The target was a cupredoxin-like domain-containing protein from Ectothiorhodospiraceae.

Target sequence: MNRSMMTLWLIPLLLTVGLTGSGCRHDQGASLPDRTLIVHVQNRTSETIPKVEIGYANVDTQQTTTILQLAPDKTRTITLNHEPGLGYSVEAHLADGNVLEICGGRHPESRVMREVITQESILSGIGKP

Starting minibinder sequence: GEYFYARYRRDDYDEDDLDRLLRKAELFFGEPVPRPADRYEEEFEREDDGRRRRIRRIYYGRYRFENEFDDDFVTVFIYRD

Predicted starting complex, target first:
């Protein structure tokens, strides 16, 4: 029982419901503290990004927030009602068809994150409020 | 302030590749990192919650790169003054 469930957690990943990769685990219980996480998402490519999806968990739910048509050098700020210890996923669908994905939000002390999207990768860090 | 934060497995991380760190700083902050620049390094150990970690700091111009090594991972921070 316990070993087979652990194996499922290694599978790719952006799919929802407790199947998330090791960095994107959903919450563990019903009575979790209210949590606010600020995420600044910035486009550091030369082209508009058609879509960025942020997946996160809160209490008993798995949710997605979507940013559309993120212009070059633009920053879009979102606020997640989110369990701080669980992280979130960022999936950037670039104009050239490339899809970049990372898990963020696991900083032990910061409630303000910054996700910088480049042509090759998403660079995670701490942002300003 | 803003800073880059990431965690890598030790065997996936080349601690001697300063050029990669400089490129990450350029991309994260959206500005060129001038080269050459004043450079110096520190290394020491720090104990947190009974765990000892090796800390390596690289100062390069206005940027500070910090690598915190434990047995399996390195945590990388990139700060800008």
């Amino acid at each position: 029982m316990n070993r087979s469930m652990m194996t499922l957690w290694l599978i790719p990943l952006l799919l929802t419901v407790g199947l998330t990769g090791s960095g994107c685990r959903h919450d563990q219980g019903a009575s979790l503290p209210d949590r606010t996480l600020i995420v600044h998402v910035q486009n550091r490519t030369s082209e508009t990004i058609p879509k960025v999806e942020i997946g996160y968990a809160n209490v008993d739910t798995q949710q997605t927030t979507t940013i559309l048509q993120l212009a070059p050098d633009k920053t879009r700020t979102i606020t997640l009602n989110h369990e701080p210890g669980l992280g979130y996923s960022v999936e950037a669908h670039l104009a050239d068809g490339n899809v970049l994905e990372i898990c963020g939000g696991r900083h032990p002390e910061s409630r303000v994150m910054r996700e910088v999207i480049t042509q090759e990768s998403i660079l995670s860090g701490i942002g300003k409020p | 302030g803003e800073y880059f934060y990431a965690r890598y497995r030790r065997d996936d991380y080349d601690e001697d590749d300063l050029d990669r760190l400089l490129r990450k700083a350029e991309l994260f902050f959206g500005e060129p990192v001038p080269r050459p620049a004043d450079r110096y390094e520190e290394e020491f150990e720090r104990e947190d919650d009974g765990r000892r970690r090796r800390i390596r700091r690289i100062y390069y111009g206005r940027y500070r790169f910090e690598n915190e090594f434990d047995d399996d991972f390195v945590t990388v921070f990139i700060y800008r003054d």

All structures and binding outcomes described here were predicted by computer, and none was measured.

## R to N at position 7

With R to N at position 7, the predicted association with the target seemed to hold. Although it lay in the binder's first strand, neither residue kept a steady contact with the target. A salt bridge appeared elsewhere, between binder R23 and target E120, without evident benefit. The starting design remained the reference, the best design so far and the parent of the next mutant.

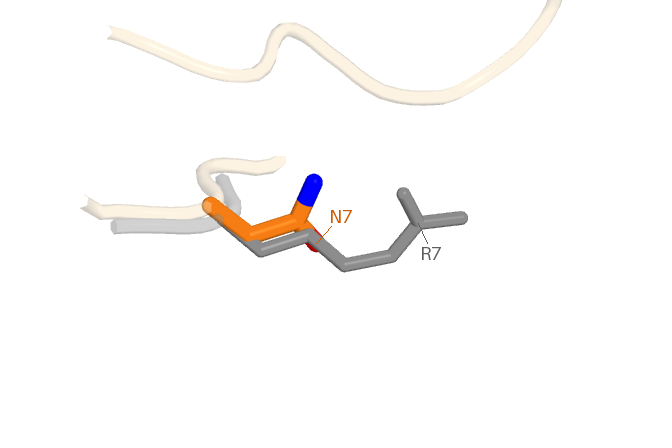
R to N at position 7, with the old side chain gray and the new one orange; target residues, blue in close-ups, are too distant to appear here. Dashes in these pictures mark polar contacts in a single prediction; only those that persist from model to model count as bonds in the text.

## Y to R at position 3

Y to R at position 3 made the binder inferior to the reference in predicted binding. Binder Y3, in the first strand, had rested against target H107 and hydrogen-bonded to it, while its backbone paired with that of target I126. The mutant could not be placed reliably on the target. A flexible cation was probably a poor substitute for a ring beside the histidine.

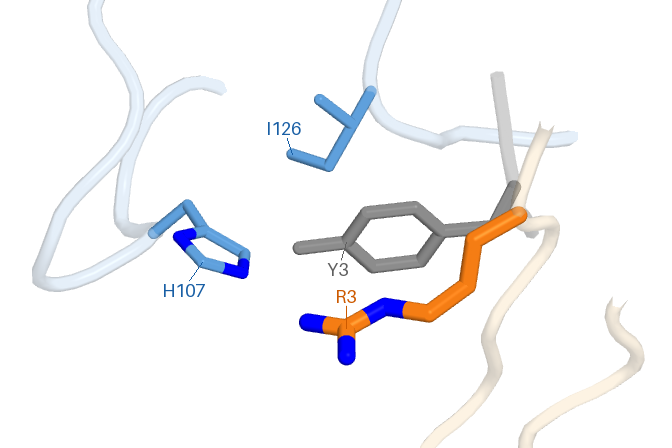
Y to R at position 3, overlaid on the reference pose, with target H107 and I126.

## F to N at position 28

Comparing F to N at position 28 with the reference gave the predicted advantage to the reference. From the first helix, binder F28 had covered target V116, L123 and G125, and its backbone had hydrogen-bonded to target R44 and R114. No dependable binding pose emerged for the mutant, suggesting that a small polar amide could not cover this nonpolar patch.

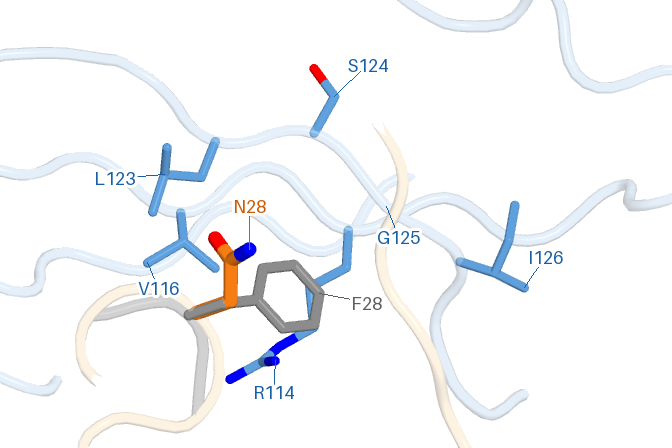
F to N at position 28, overlaid on the reference pose, with target R114, V116, L123 and G125.

## L to E at position 27

What L to E at position 27 did was reduce predicted binding. Binder L27, also in the first helix, had lain against target T118 and L123 and made a backbone hydrogen bond to target R44. The mutant's placement was uncertain. The cost of stripping water from a carboxylate beside target L123 offered a plausible explanation.

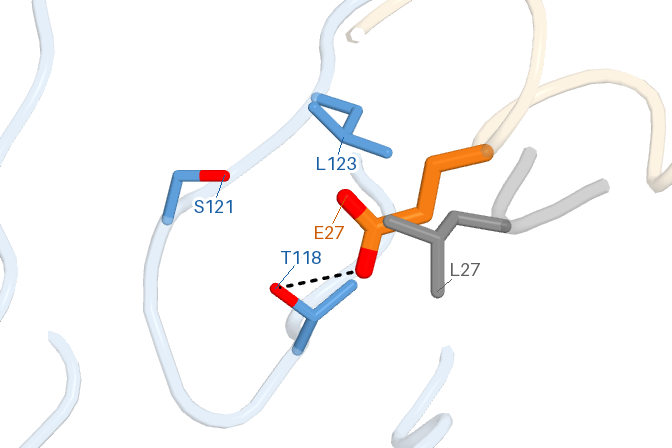
L to E at position 27, with target T118, S121 and L123.

## F to R at position 28

With F to R at position 28, the modelled association seemed to deteriorate. The phenyl ring's contacts with target V116, L123 and G125 gave way to no well-defined arrangement. Arginine had more reach than asparagine, but its charge was presumably ill suited to a nonpolar surface bordered by target R114.

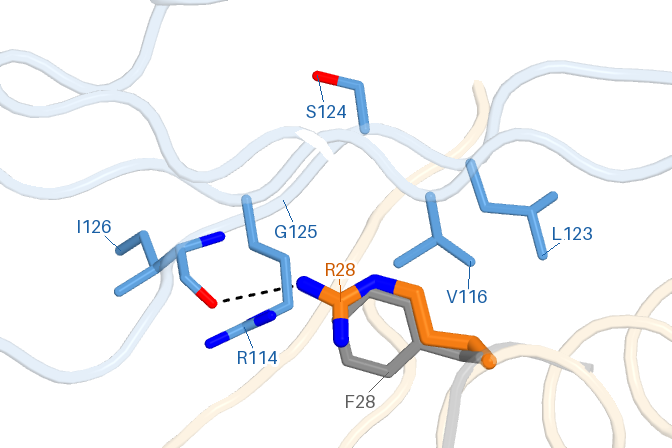
F to R at position 28, with target R114, V116, L123 and G125.

## A to T at position 6

A to T at position 6 made the binder far superior to the reference in predicted binding. Binder A6, in the first strand, had made no lasting contact. The mutant adopted a different pose, in which T6 hydrogen-bonded to target S121 and to the backbone of target I122 while leaning on target L123. Threonine appeared to suit this mixed site, offering a hydroxyl to the polar groups of the target strand and a methyl to the leucine. This mutant became the reference.

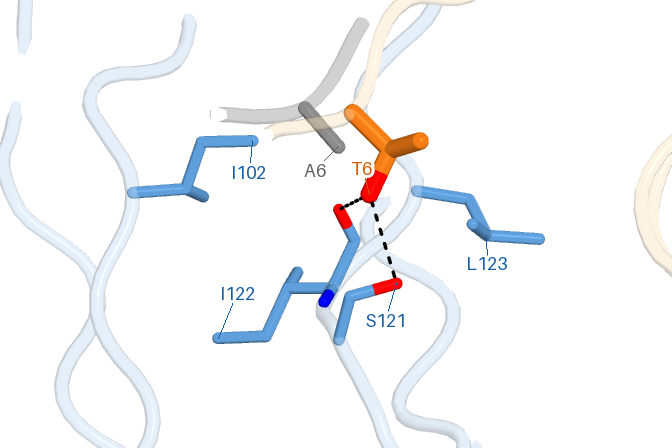
A to T at position 6, with the old binder overlaid on the new pose beside target S121, I122 and L123.

## T to V at position 6

Between T to V at position 6 and the reference, the computed advantage lay heavily with the reference. Valine has nearly the shape of threonine, with a methyl in place of the hydroxyl. It lost the hydrogen bonds to target S121 and I122 and only grazed target L123. As the pose shifted, binder Y5 lost a hydrogen bond to target S124, and binder Y3 regained its backbone pairing with target I126. The comparison pointed to the hydroxyl as the main source of threonine's benefit.

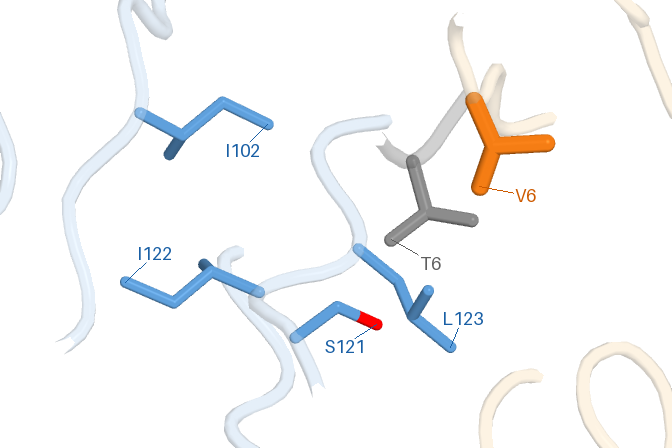
T to V at position 6, with target S121, I122 and L123.

## E to Y at position 42

E to Y at position 42 essentially left predicted binding as it was. Neither residue at this site in the binder's second strand engaged the target consistently, which probably explained why exchanging a charge for a ring mattered so little. The mutation was not retained.

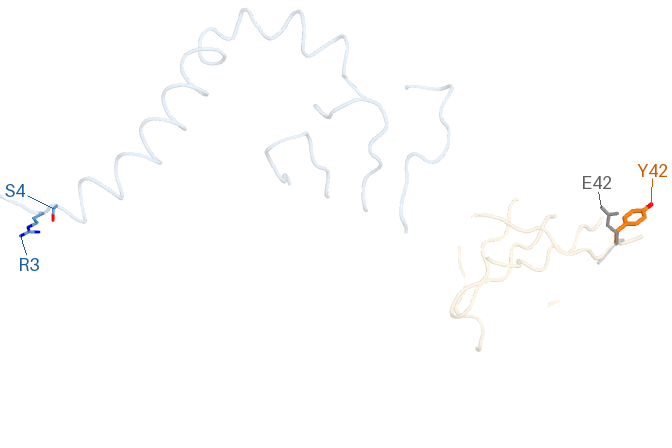
E to Y at position 42, with target R3 and S4.

## F to E at position 77

With F to E at position 77, the predicted association deteriorated sharply. Neither residue, in the binder's fifth strand, had a steady partner on the target, so direct contacts did not explain the result. The pose moved, binder Y5 lost a hydrogen bond to target S124, and the backbones of binder Y3 and target I126 paired again. The new charge may have disturbed the fold that supported the binding face.

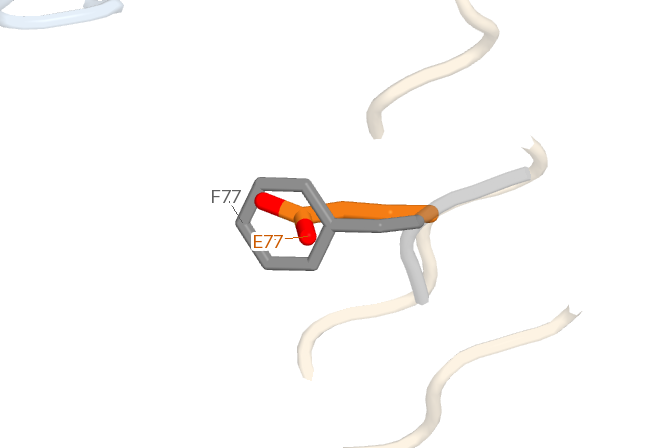
F to E at position 77, with the old binder overlaid on the new pose and no target residue near enough to draw.

## D to L at position 48

In modelled binding, D to L at position 48 put the binder on par with the reference. The pose shifted, but this second-strand position had no persistent contact with the target before or after. The reference was unchanged.

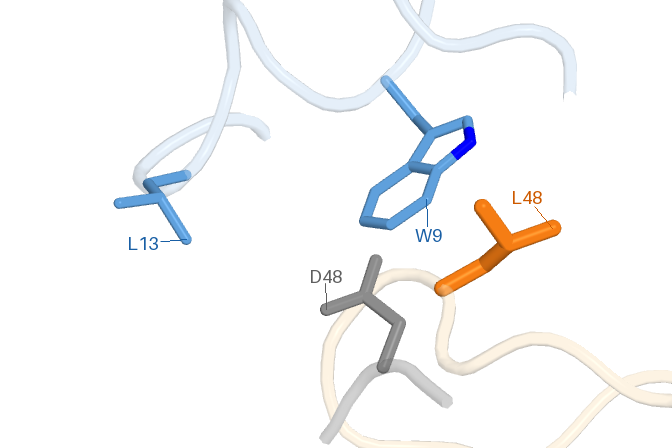
D to L at position 48, with target W9 and L13.

## F to I at position 4

Setting F to I at position 4 against the reference gave the reference a large predicted advantage. Binder F4, in the first strand, had pressed against target L123, whereas the mutant yielded no trustworthy pose. Because isoleucine is also nonpolar, the size and flat shape of the ring seemed to matter beyond its hydrophobicity.

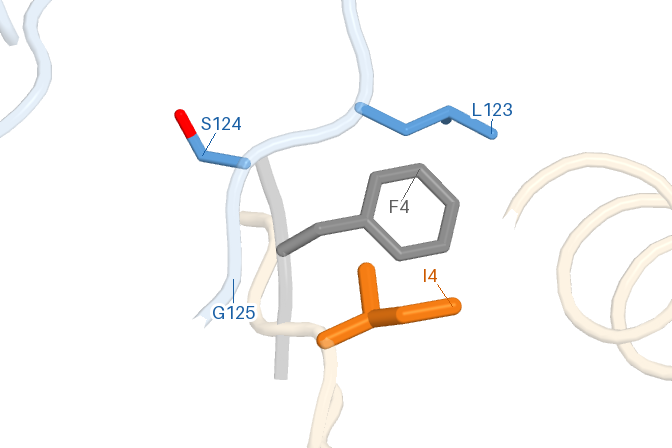
F to I at position 4, with target L123, S124 and G125.

## G to E at position 30

What G to E at position 30 did was boost predicted binding. Binder G30, in a loop, had no regular contact with the target, but E30 formed a salt bridge with target R114. The pose adjusted, and binder E68 also paired with target R106. Acidic groups appeared to complement these basic residues, although the contributions of the two bridges could not be separated. The mutant, carrying T6 and E30, became the reference.

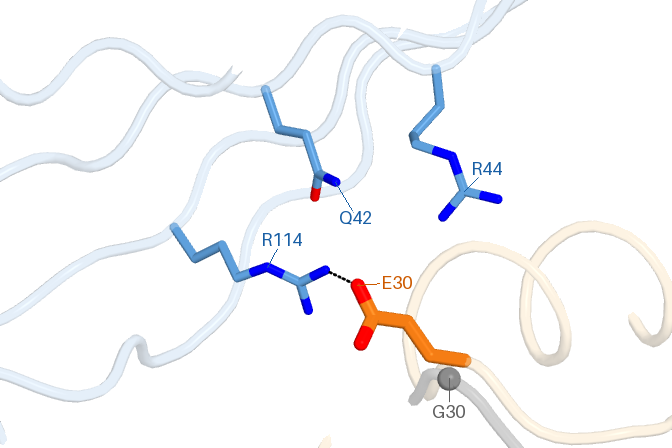
G to E at position 30, with target Q42, R44 and R114.

## Y to H at position 3

With Y to H at position 3, the computed association seemed to hold. Binder H3 preserved the tyrosine's packing and hydrogen bond with target H107 but lacked its hydrogen bond to target E109. Taken with the earlier arginine mutant, this suggested that a polar ring was sufficient and the bond to target E109 dispensable. The reference kept Y3.

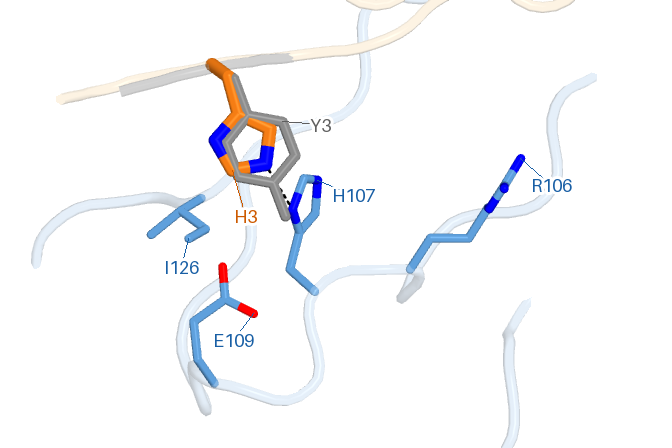
Y to H at position 3, with target R106, H107, E109 and I126.

## F to W at position 28

F to W at position 28 made the binder superior to the reference in predicted binding. Binder W28 maintained the backbone hydrogen bond to target R114 and the packing against target R114, V116, L123 and G125, and extended to target S124. The broader indole probably covered the patch more fully.

The accompanying shift in pose brought binder Y8 against target S121. It also removed the hydrogen bond from binder Y3 to target H107, along with the packing of binder Y5 against target H107 and of binder K24 against target E120. The mutation was carried forward in the new reference.

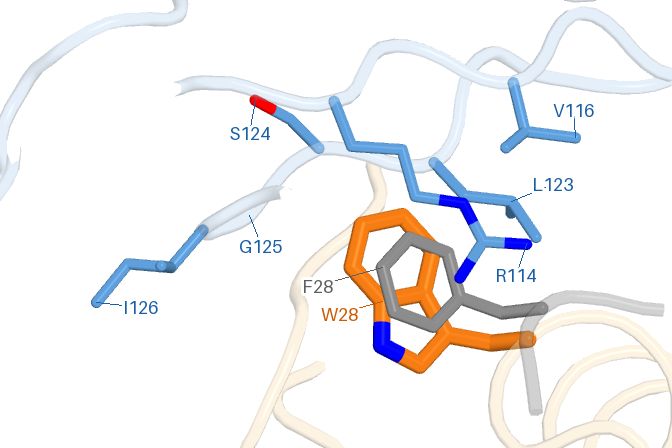
F to W at position 28, with target R114, V116, L123, S124 and G125.

## W to R at position 28

When W to R at position 28 was weighed against the reference, the prediction strongly favored the reference. Binder R28 retained most of the tryptophan's contacts, lost that with target S124, and added hydrogen bonds to the backbone of target R114, G125 and I126. It also placed a positive charge near that of target R114. Repulsion and the loss of aromatic surface apparently outweighed the added bonds.

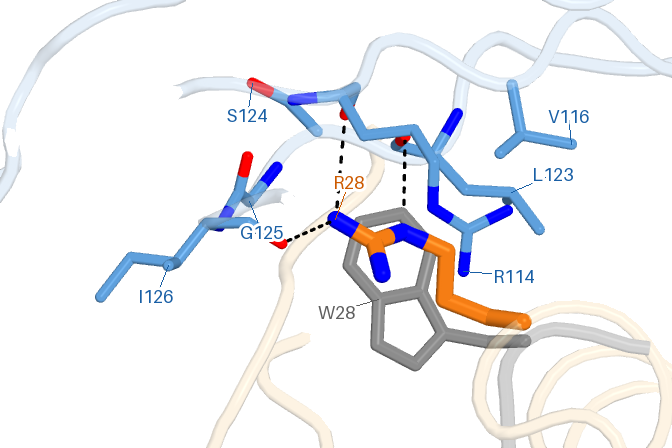
W to R at position 28, with target R114, V116, L123, G125 and I126.

## F to Y at position 4

The effect of F to Y at position 4 was to reduce predicted binding. Both rings lay against target L123, so the contacts left the difference unexplained. The added hydroxyl may have been unwelcome in a snug, nonpolar setting, consistent with the sensitivity to shape suggested by isoleucine.

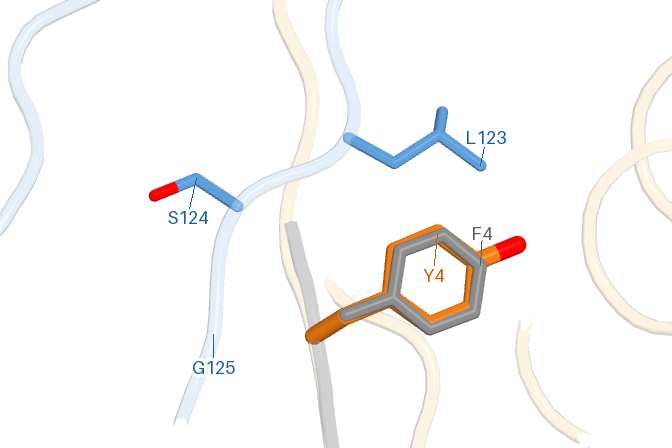
F to Y at position 4, with the old binder overlaid on the new pose beside target L123, S124 and G125.

## K to A at position 24

With K to A at position 24, the modelled association appeared to hold. Binder K24, in the first helix, had touched target T118 and L123 and formed a salt bridge with target E120; alanine kept only the L123 contact. Other residues may have compensated, since binder R23 now paired with target E120, binder L27 met target T118, and binder Y3 hydrogen-bonded to target H107. The reference retained K24.

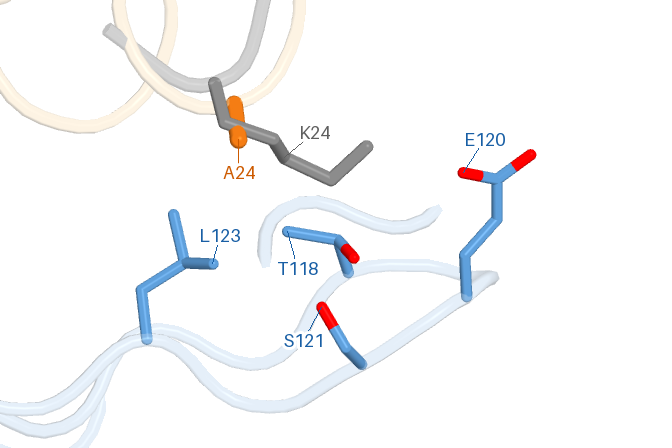
K to A at position 24, with target T118, E120 and L123.

## Y to A at position 5

Y to A at position 5 left the binder on par with the reference in predicted binding. Binder Y5, in the first strand, had lain against target I102, C103 and S124, with hydrogen bonds to S124 and the C103 backbone. In a shifted pose, A5 kept only a separate backbone-to-backbone bond with target S124. That pairing may have mattered more than the side chain's many contacts. The mutation was not adopted.

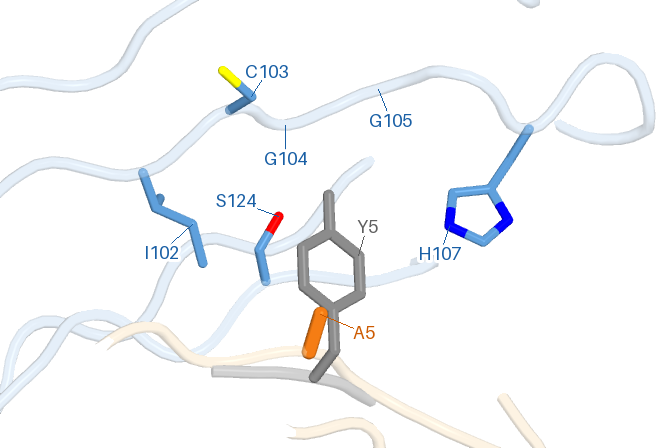
Y to A at position 5, with target I102, C103 and S124.

## The final design and the target's preferences

The best design combined A to T at position 6, F to W at position 28 and G to E at position 30. It was predicted to bind far better than the starting design, and its interface was modelled with confidence.

Final sequence: GEYFYTRYRRDDYDEDDLDRLLRKAELWFEEPVPRPADRYEEEFEREDDGRRRRIRRIYYGRYRFENEFDDDFVTVFIYRD

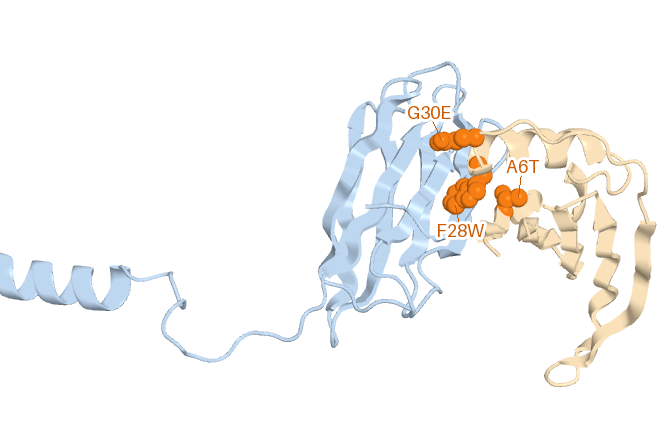
The final complex, with the target pale blue, the binder pale orange and the side chains that differ from the start shown as orange spheres.

The predictions favored a binder whose first strand paired with the target strand around S124, while side chains from that binder strand and the first helix gathered around target L123. On the binder's strand, they favored threonine at position 6 for hydrogen bonds to target S121 and I122, phenylalanine at position 4 against target L123, and tyrosine or histidine at position 3 beside target H107. On the helix, they favored a large aromatic residue at position 28, preferably tryptophan, over target V116, L123 and G125, and leucine over glutamate at position 27. In the loop, glutamate at position 30 complemented target R114.

Binder positions 5 and 24 each tolerated alanine, and positions 7, 42 and 48 accepted the single mutation tried at each. The predictions argued against losing the hydroxyl at position 6, isoleucine or tyrosine at position 4, arginine at position 3, and a small polar or positively charged residue at position 28. They also disfavored glutamate at position 77, even though that position had no steady contact with the target.